Target, a DUF2442 domain-containing protein from Bacillota: MSRIKSVVPKGDYRLEVQLDNGSSVTLNLESRLQTVRFGMLSDKQFFKTATTDGICIRWDNKIEISINEVFQLVQK

Starting antibody Fv: VH: QVQLVQSGAEVKKPGSSVKVSCKASGGSFSRSNFHWVRQAPGQGLEWMGIIALRDDIIYYNQRFKGRVTITADESTSTAYMELSSLRSEDTAVYYCARRIRVSSEGKTVLVWGQGTLVTVSS VL: DIVMTQTPLSLSVTPGQPASISCRSSQSLVNSKGNTLLHWYLQKPGQSPQLLIYENSNRFSGVPDRFSGSGSGTDFTLKISRVEAEDVGVYYCMQKVEFPLTFGQGTKLEIK

A model of the two together, with the target as the first chain:
Amino acid sequence: MSRIKSVVPKGDYRLEVQLDNGSSVTLNLESRLQTVRFGMLSDKQFFKTATTDGICIRWDNKIEISINEVFQLVQK
Amino acid sequence: QVQLVQSGAEVKKPGSSVKVSCKASGGSFSRSNFHWVRQAPGQGLEWMGIIALRDDIIYYNQRFKGRVTITADESTSTAYMELSSLRSEDTAVYYCARRIRVSSEGKTVLVWGQGTLVTVSS
Amino acid sequence: DIVMTQTPLSLSVTPGQPASISCRSSQSLVNSKGNTLLHWYLQKPGQSPQLLIYENSNRFSGVPDRFSGSGSGTDFTLKISRVEAEDVGVYYCMQKVEFPLTFGQGTKLEIK
């Protein structure tokens, strides 16, 4: 399972995710801002605080999504 | 019946870009995944990336080092792949492929377009 | 990346005789649900790849029953019980268990 090397938030609710194997993923969260889980991300300053531990993308201790979950979404 | 119709063959010079289209009919476009795969003359198949429209996720194979941009236009039910900074070794047939469901248990497979030949020569 | 290795790379068969193509993966192709995400394609001359077998052993709609797939884990086989002239082309195995999706090198089947 590839690990997250870096996460770069963009101004249109996109994340540019680079993996350790050199692959990249673009994750656009705009359509999910209406959900309870991701609703706080509509605050652009909060969205920009995204960090990673190599396994998850996290905003403070409030919102997270794992790289495995991202892969499962694409696979479905 | 699901069908994928790709744009016509193109001849390009090194250093330029090409944008191949893939018009889908049948099924729900916005809930679909579209893959791009290429095949150099006499060679095997090489996966380039995927756009998952339902979840707004795009995954790019590292082998193309940021030269590939995959997009879609829901209003025309068309997926696109753009390859930039073309080289002679990018001469290939480019295929789009669409995920379709084949069982009530949610099993899925790929159905392929007819391919688009892109020739890169000076 | 999961490496897919096909053998043989080329196969010449008398019409009516059986054919067997092997595909090996560098990792298990079994997902968390226990499904084997190994698929077989045929690319006939001048055509795009067309699906023969999905998830190891399931024939796709319209595929003749002379085609069968079997295997487990990392070792897979496509069999053609009686080769016909229309079976000419290049056969590919593909894994769909993780990205990037990867293919075997292809096995060219010819009639002798």

The site combined a target strand, running through S23 to N28, with helical residues S31, R32 and V70 to Q75, and the terminal K76. VH D56, I58 and Y60, in and just after CDR-H2, paired backbone to backbone with the strand, while VH I57 and Y59 lay against hydrophobic side chains from both strand and helix. CDR-H1, CDR-H3 and CDR-L3 met the target's last few residues.

Antibody residues are marked VH or VL and numbered sequentially along each chain; residues without a chain label belong to the target. All structures here were modeled, so every effect on binding is a prediction and not a measurement.

## Candidate 1: VH Y59D

Aspartate replaced VH Y59, which rested against the target's L19, S23, V25 and F71. Predicted affinity fell sharply, and the antibody could not be placed reliably. A short, charged side chain probably suited this largely hydrophobic patch poorly.

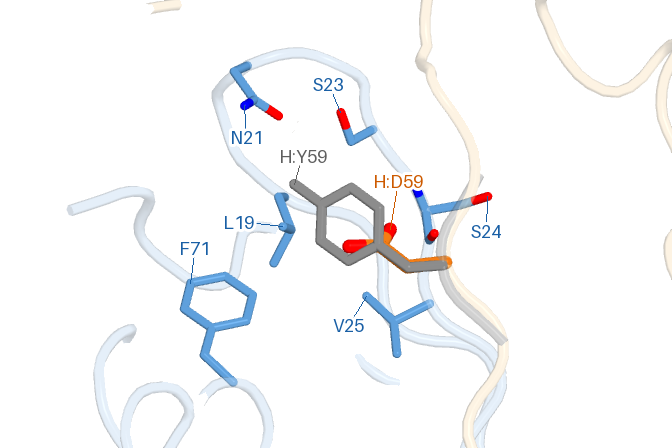
VH Y59D laid onto the earlier design's pose, with the old side chain gray, the new one orange, and target residues including L19, S23, V25 and F71 blue. Each close-up shows one of several predicted models, with close polar atoms joined by dashes; the text goes by what most predictions agree on, which may be fewer bonds.

## Candidate 2: VH N33V and Y59H, VL K96Q

Histidine replaced the same tyrosine. Also changed were VH N33, which hydrogen-bonded to the V74 backbone, and VL K96, which grazed Q75. The candidate was predicted to bind far more weakly and had no dependable binding geometry. The smaller, more polar ring may have contributed, but the substitutions were not separated.

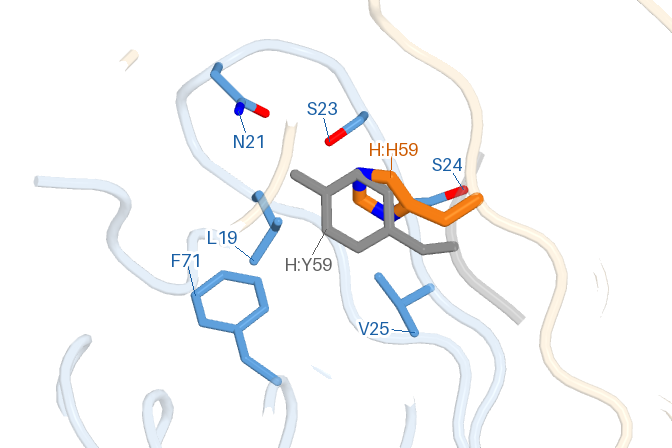
VH Y59H near target L19, S23, V25 and F71.

## Candidate 3: VH D55F, I58L and R99W

VH D55 formed a salt bridge with R32 and touched L73, VH I58 paired with the T26 backbone, and VH R99 hydrogen-bonded to the K76 backbone. Replacing them greatly reduced predicted binding. VH F55 lay against R32, L73 and K76, and VH L58 kept the pairing, but VH W99 only skimmed the target. Losing the arginine's hydrogen bond was one plausible cause.

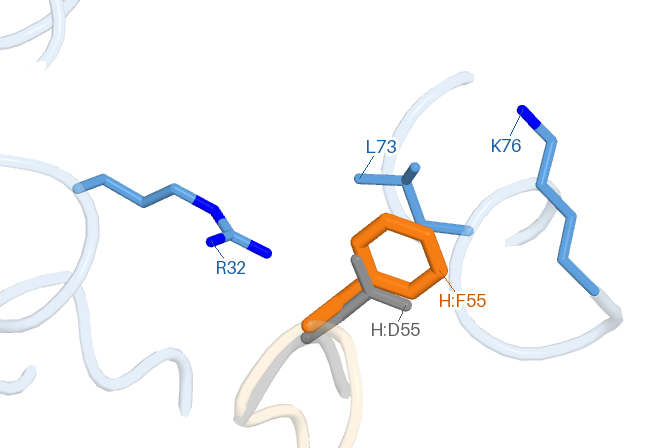
VH D55F beside target R32, L73 and K76.

## Candidate 4: VH I58Y and Y59N

These substitutions changed neighbors: VH I58, paired with T26, and VH Y59, over V25 and F71. Together they were predicted to impair binding severely, and no trustworthy pose emerged. Asparagine likely left the hydrophobic patch poorly covered, although the new tyrosine could also have interfered.

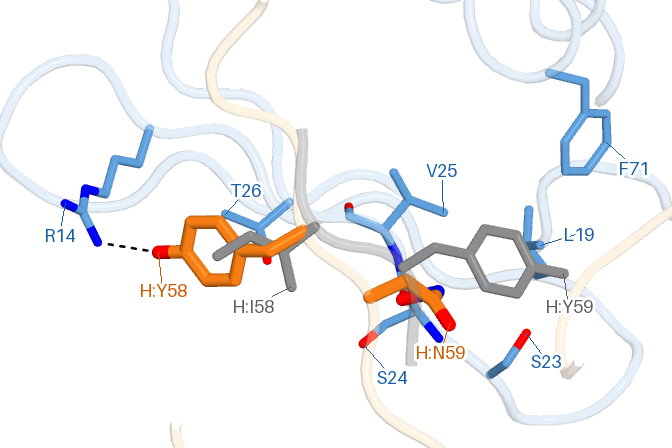
VH I58Y and Y59N with target residues including L19, V25, T26 and F71.

## Candidate 5: VH I50W, VL K96H

VH I50 sat against V74, while VL K96 made only glancing contact with Q75. Predicted affinity fell steeply, leaving the starting design as the incumbent. The modeled complex was too uncertain to read, but tryptophan may have been too bulky for the space beside V74.

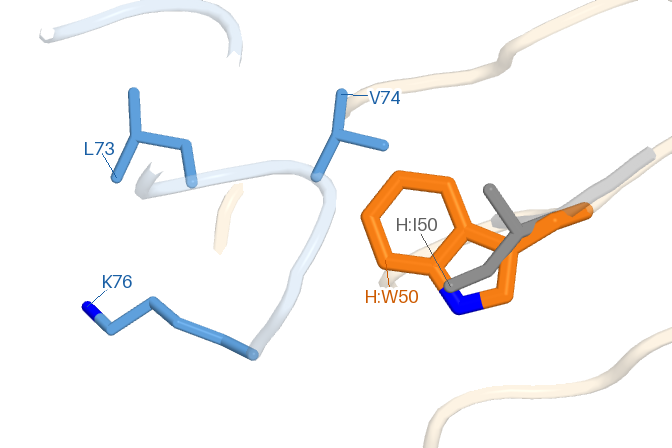
VH I50W near target L73, V74 and K76.

## Candidate 6: VH D55Y and S103K

VH D55 held the salt bridge to R32, whereas VH S103 in CDR-H3 had no consistent target contact. This candidate was predicted to bind more tightly, and both substitutions entered the incumbent. VH Y55 rested against R32 and L73, while VH K103 still found no steady partner. The ring was the likelier contributor, perhaps because covering these side chains was worth more than the charge pair.

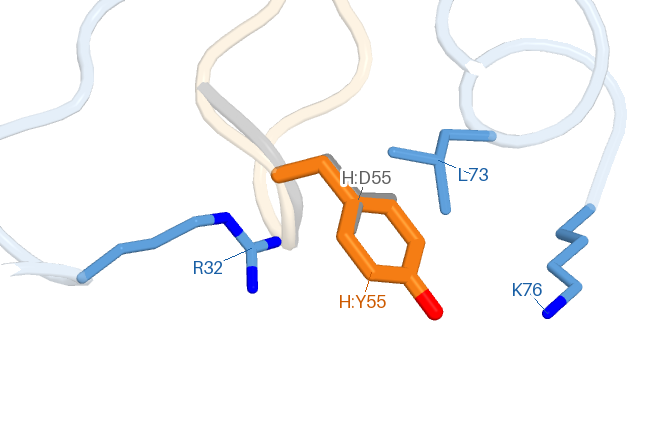
VH D55Y beside target R32, L73 and K76.

## Candidate 7: VH D56T, I58T and Y59M

In the incumbent, VH D56 and I58 paired with N28 and T26, and VH Y59 contacted L19, S23 and V25. Predicted binding was reduced. Both threonines preserved the backbone pairing, but VH M59 contacted V25, F71 and V74, and VH N33 lost a hydrogen bond to the K76 backbone. Methionine's shift away from the strand may have mattered, as may the threonines.

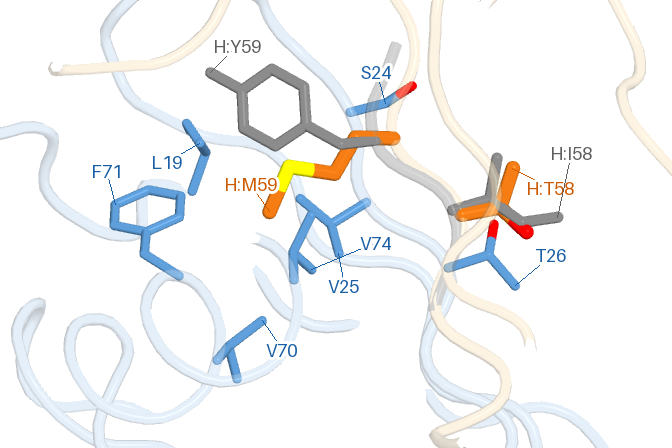
VH Y59M and I58T with target residues including V25, T26, F71 and V74.

## Candidate 8: VL F99L

VL F99 in CDR-L3 leaned on V74 and Q75. With leucine there, predicted affinity rose, and the candidate became the incumbent. VL L99 kept both contacts; elsewhere, VH Y59 gained a hydrogen bond to S23 and VL K96 lost a backbone hydrogen bond to Q75. The smaller side chain possibly let the whole interface settle more favorably.

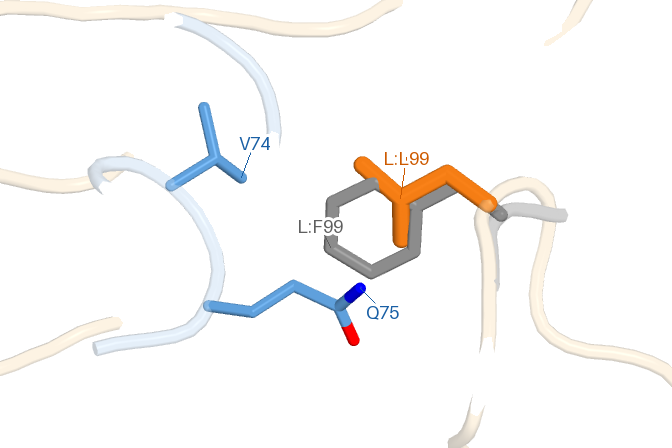
VL F99L beside target V74 and Q75.

## Candidate 9: VH Y55F

This substitution removed the hydroxyl from VH Y55, which by then contacted R32, L73 and K76. Predicted binding was essentially unchanged, and the incumbent kept tyrosine. Phenylalanine reached the same residues, suggesting that the hydroxyl added little and that candidate 3 had suffered from its other substitutions.

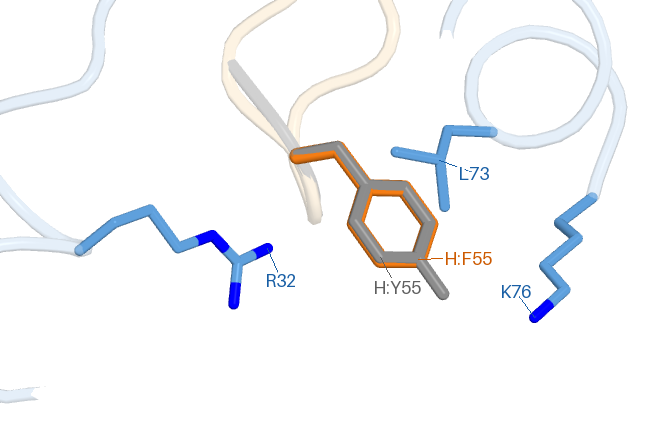
VH Y55F with target R32, L73 and K76.

## Candidate 10: VH N33S and Y55F, VL L99F

VH N33 hydrogen-bonded to the V74 and K76 backbones, VH Y55 covered R32, L73 and K76, and VL L99 met V74 and Q75. The combination was predicted to bind more weakly. VH S33 lost those hydrogen bonds and VH F55 left R32. Although VL F99 added contact with F71, VH Y59 and Q62 lost their hydrogen bonds to S23. Reversing candidate 8 probably explained at least part of the decline.

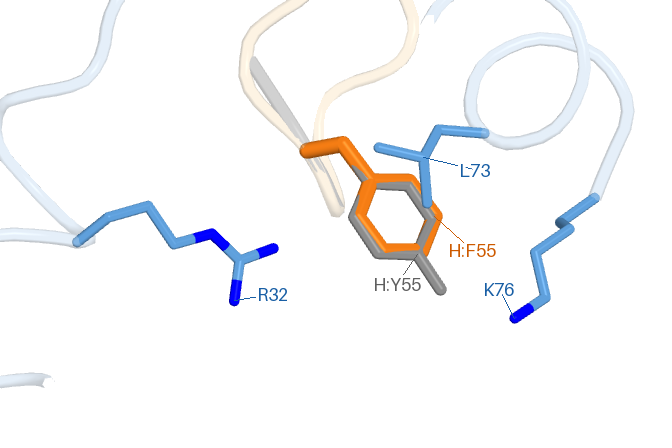
VH Y55F near target R32, L73 and K76.

## Candidate 11: VH I50E

Glutamate took the place of VH I50, next to V74, and was predicted to impair binding. The contact with V74 survived, so the likely cost was holding a charge against a nonpolar side chain.

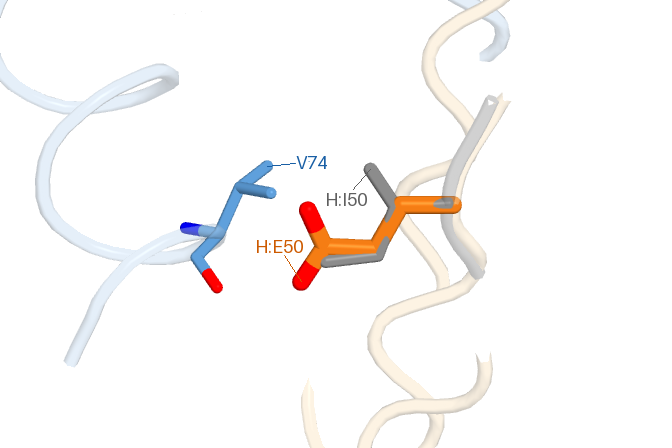
VH I50E beside target V74.

## Candidate 12: VH Y55R and R99Q

VH Y55 spanned R32, L73 and K76, and VH R99 hydrogen-bonded to the K76 backbone. Predicted affinity fell when both were replaced. VH R55 touched L73 and made a backbone hydrogen bond to R32, while VH Q99 only brushed Q75 and K76. The missing ring, the positive charge near R32 or the lost bond to K76 could each have been responsible.

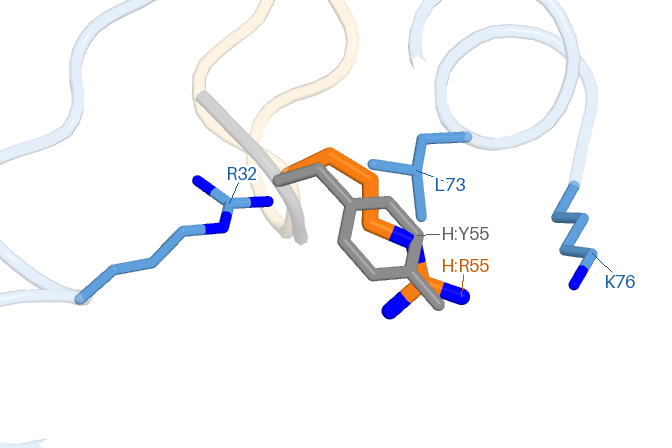
VH Y55R with target R32, L73 and K76.

## Candidate 13: VH N33T

Threonine replaced VH N33, the CDR-H1 partner of the V74 and K76 backbones. Predicted binding stayed about the same, and the substitution was not carried forward. VH T33 scarcely reached V74, but VH R99 gained a hydrogen bond to that residue's backbone, which may have compensated.

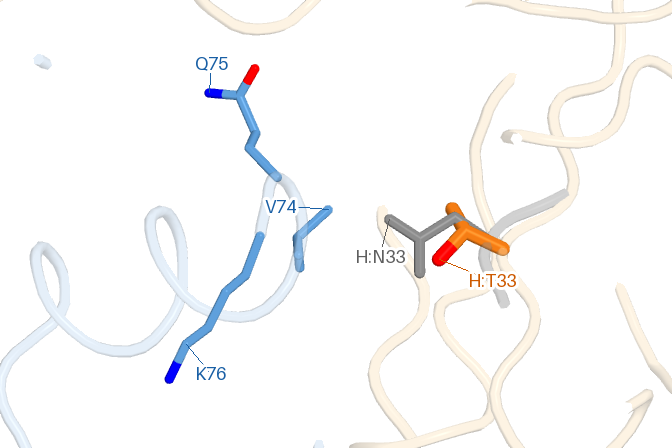
VH N33T near target V74, Q75 and K76.

## Candidate 14: VH A52S and D56G, VL L101Q

VH A52 lightly touched L73 and V74, as VL L101 did Q75. VH D56 paired with N28 and hydrogen-bonded to S31. Predicted binding was improved, and all three substitutions passed into the incumbent. VH S52 sat against V74, VH G56 kept the backbone pairing without the S31 bond, and VL Q101 hydrogen-bonded to Q75. VH N33 and I50 also gained contact with Q75, and VL L99 exchanged V74 for F71. Fuller engagement of Q75 was a plausible reason, though no substitution was tested alone.

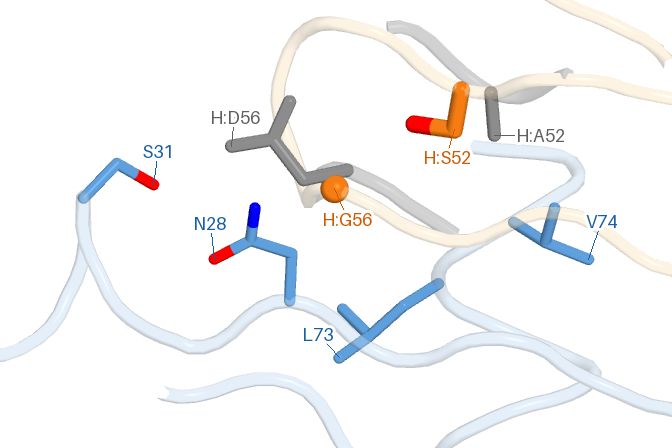
VH D56G and A52S with target N28, S31, L73 and V74.

## Candidate 15: VH Y55V

Valine replaced the VH Y55 ring that lay across R32, L73 and K76. This candidate was predicted to bind more weakly. VH V55 reached only L73, VH N33 and I50 lost their new Q75 contacts, and VL L99 lost F71. Valine was probably too short to span the surface that an aromatic ring covered.

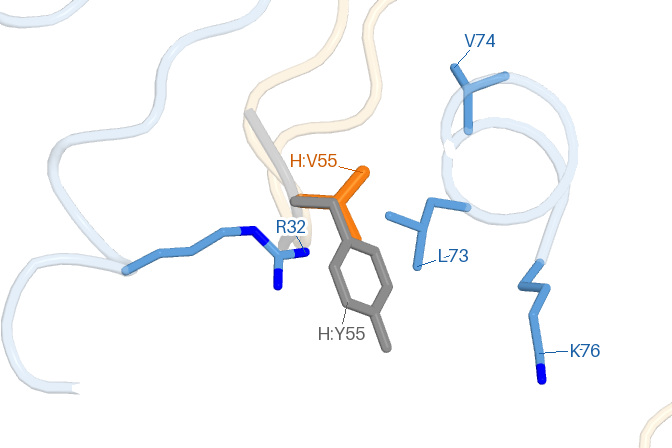
VH Y55V beside target R32, L73, V74 and K76.

## Candidate 16: VH G56V and I57L

VH G56 paired with N28, and VH I57 nestled among L27, V70, L73 and V74. Predicted affinity fell a long way. Both new residues kept these partners, but VH I50 lost contact with Q75 and VL L99 with F71. The contacts did not explain so large a drop; strain on replacing glycine or a poorer fit by leucine were possibilities.

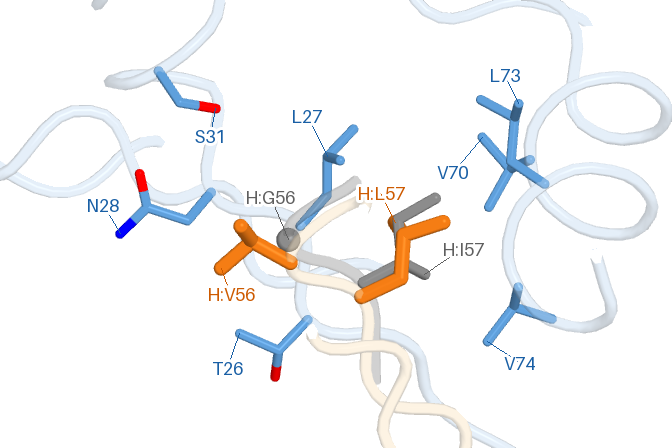
VH G56V and I57L with target residues including L27, N28, V70, L73 and V74.

## Candidate 17: VH R54L

VH R54 in CDR-H2 made only marginal contact with S31. Leucine left predicted binding roughly unchanged, so the incumbent stood. VH L54 made a backbone hydrogen bond to R32, but the side chain itself appeared to matter little.

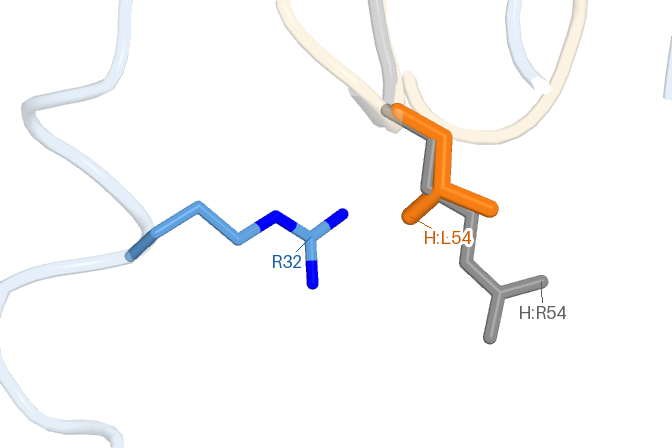
VH R54L near target R32.

## The resulting design and what the target favored

Candidate 14 was the best overall and was predicted to bind far more tightly than the start. It carried VH A52S, D55Y, D56G and S103K, with VL F99L and L101Q.

Final sequences: VH: QVQLVQSGAEVKKPGSSVKVSCKASGGSFSRSNFHWVRQAPGQGLEWMGIISLRYGIIYYNQRFKGRVTITADESTSTAYMELSSLRSEDTAVYYCARRIRVKSEGKTVLVWGQGTLVTVSS VL: DIVMTQTPLSLSVTPGQPASISCRSSQSLVNSKGNTLLHWYLQKPGQSPQLLIYENSNRFSGVPDRFSGSGSGTDFTLKISRVEAEDVGVYYCMQKVELPQTFGQGTKLEIK

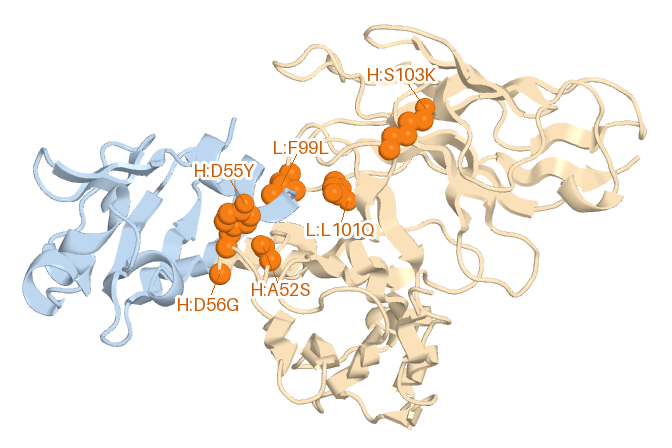
The whole final complex, with the target pale blue, the antibody pale orange and side chains that differ from the start as orange spheres.

The predictions favored a binder that paired with the target strand through the backbones of VH 56, 58 and 60 while covering the adjoining hydrophobic surface with VH I57 and Y59. They preferred an aromatic ring at VH 55, either tyrosine or phenylalanine, a medium-sized hydrophobic residue such as isoleucine at VH 50, and leucine over phenylalanine at VL 99. Polar side chains at VH 33, VH 99 and VL 101 engaged V74 to K76, although VL Q101 was supported only together with VH S52 and G56. VH N33T and R54L were tolerated.

The predictions argued against glutamate at VH 50, valine at VH 55, and the VH G56V and I57L pair. Every candidate that replaced VH Y59 or R99, or put tryptophan at VH 50, also had reduced predicted binding, though among these only VH Y59D was tested alone.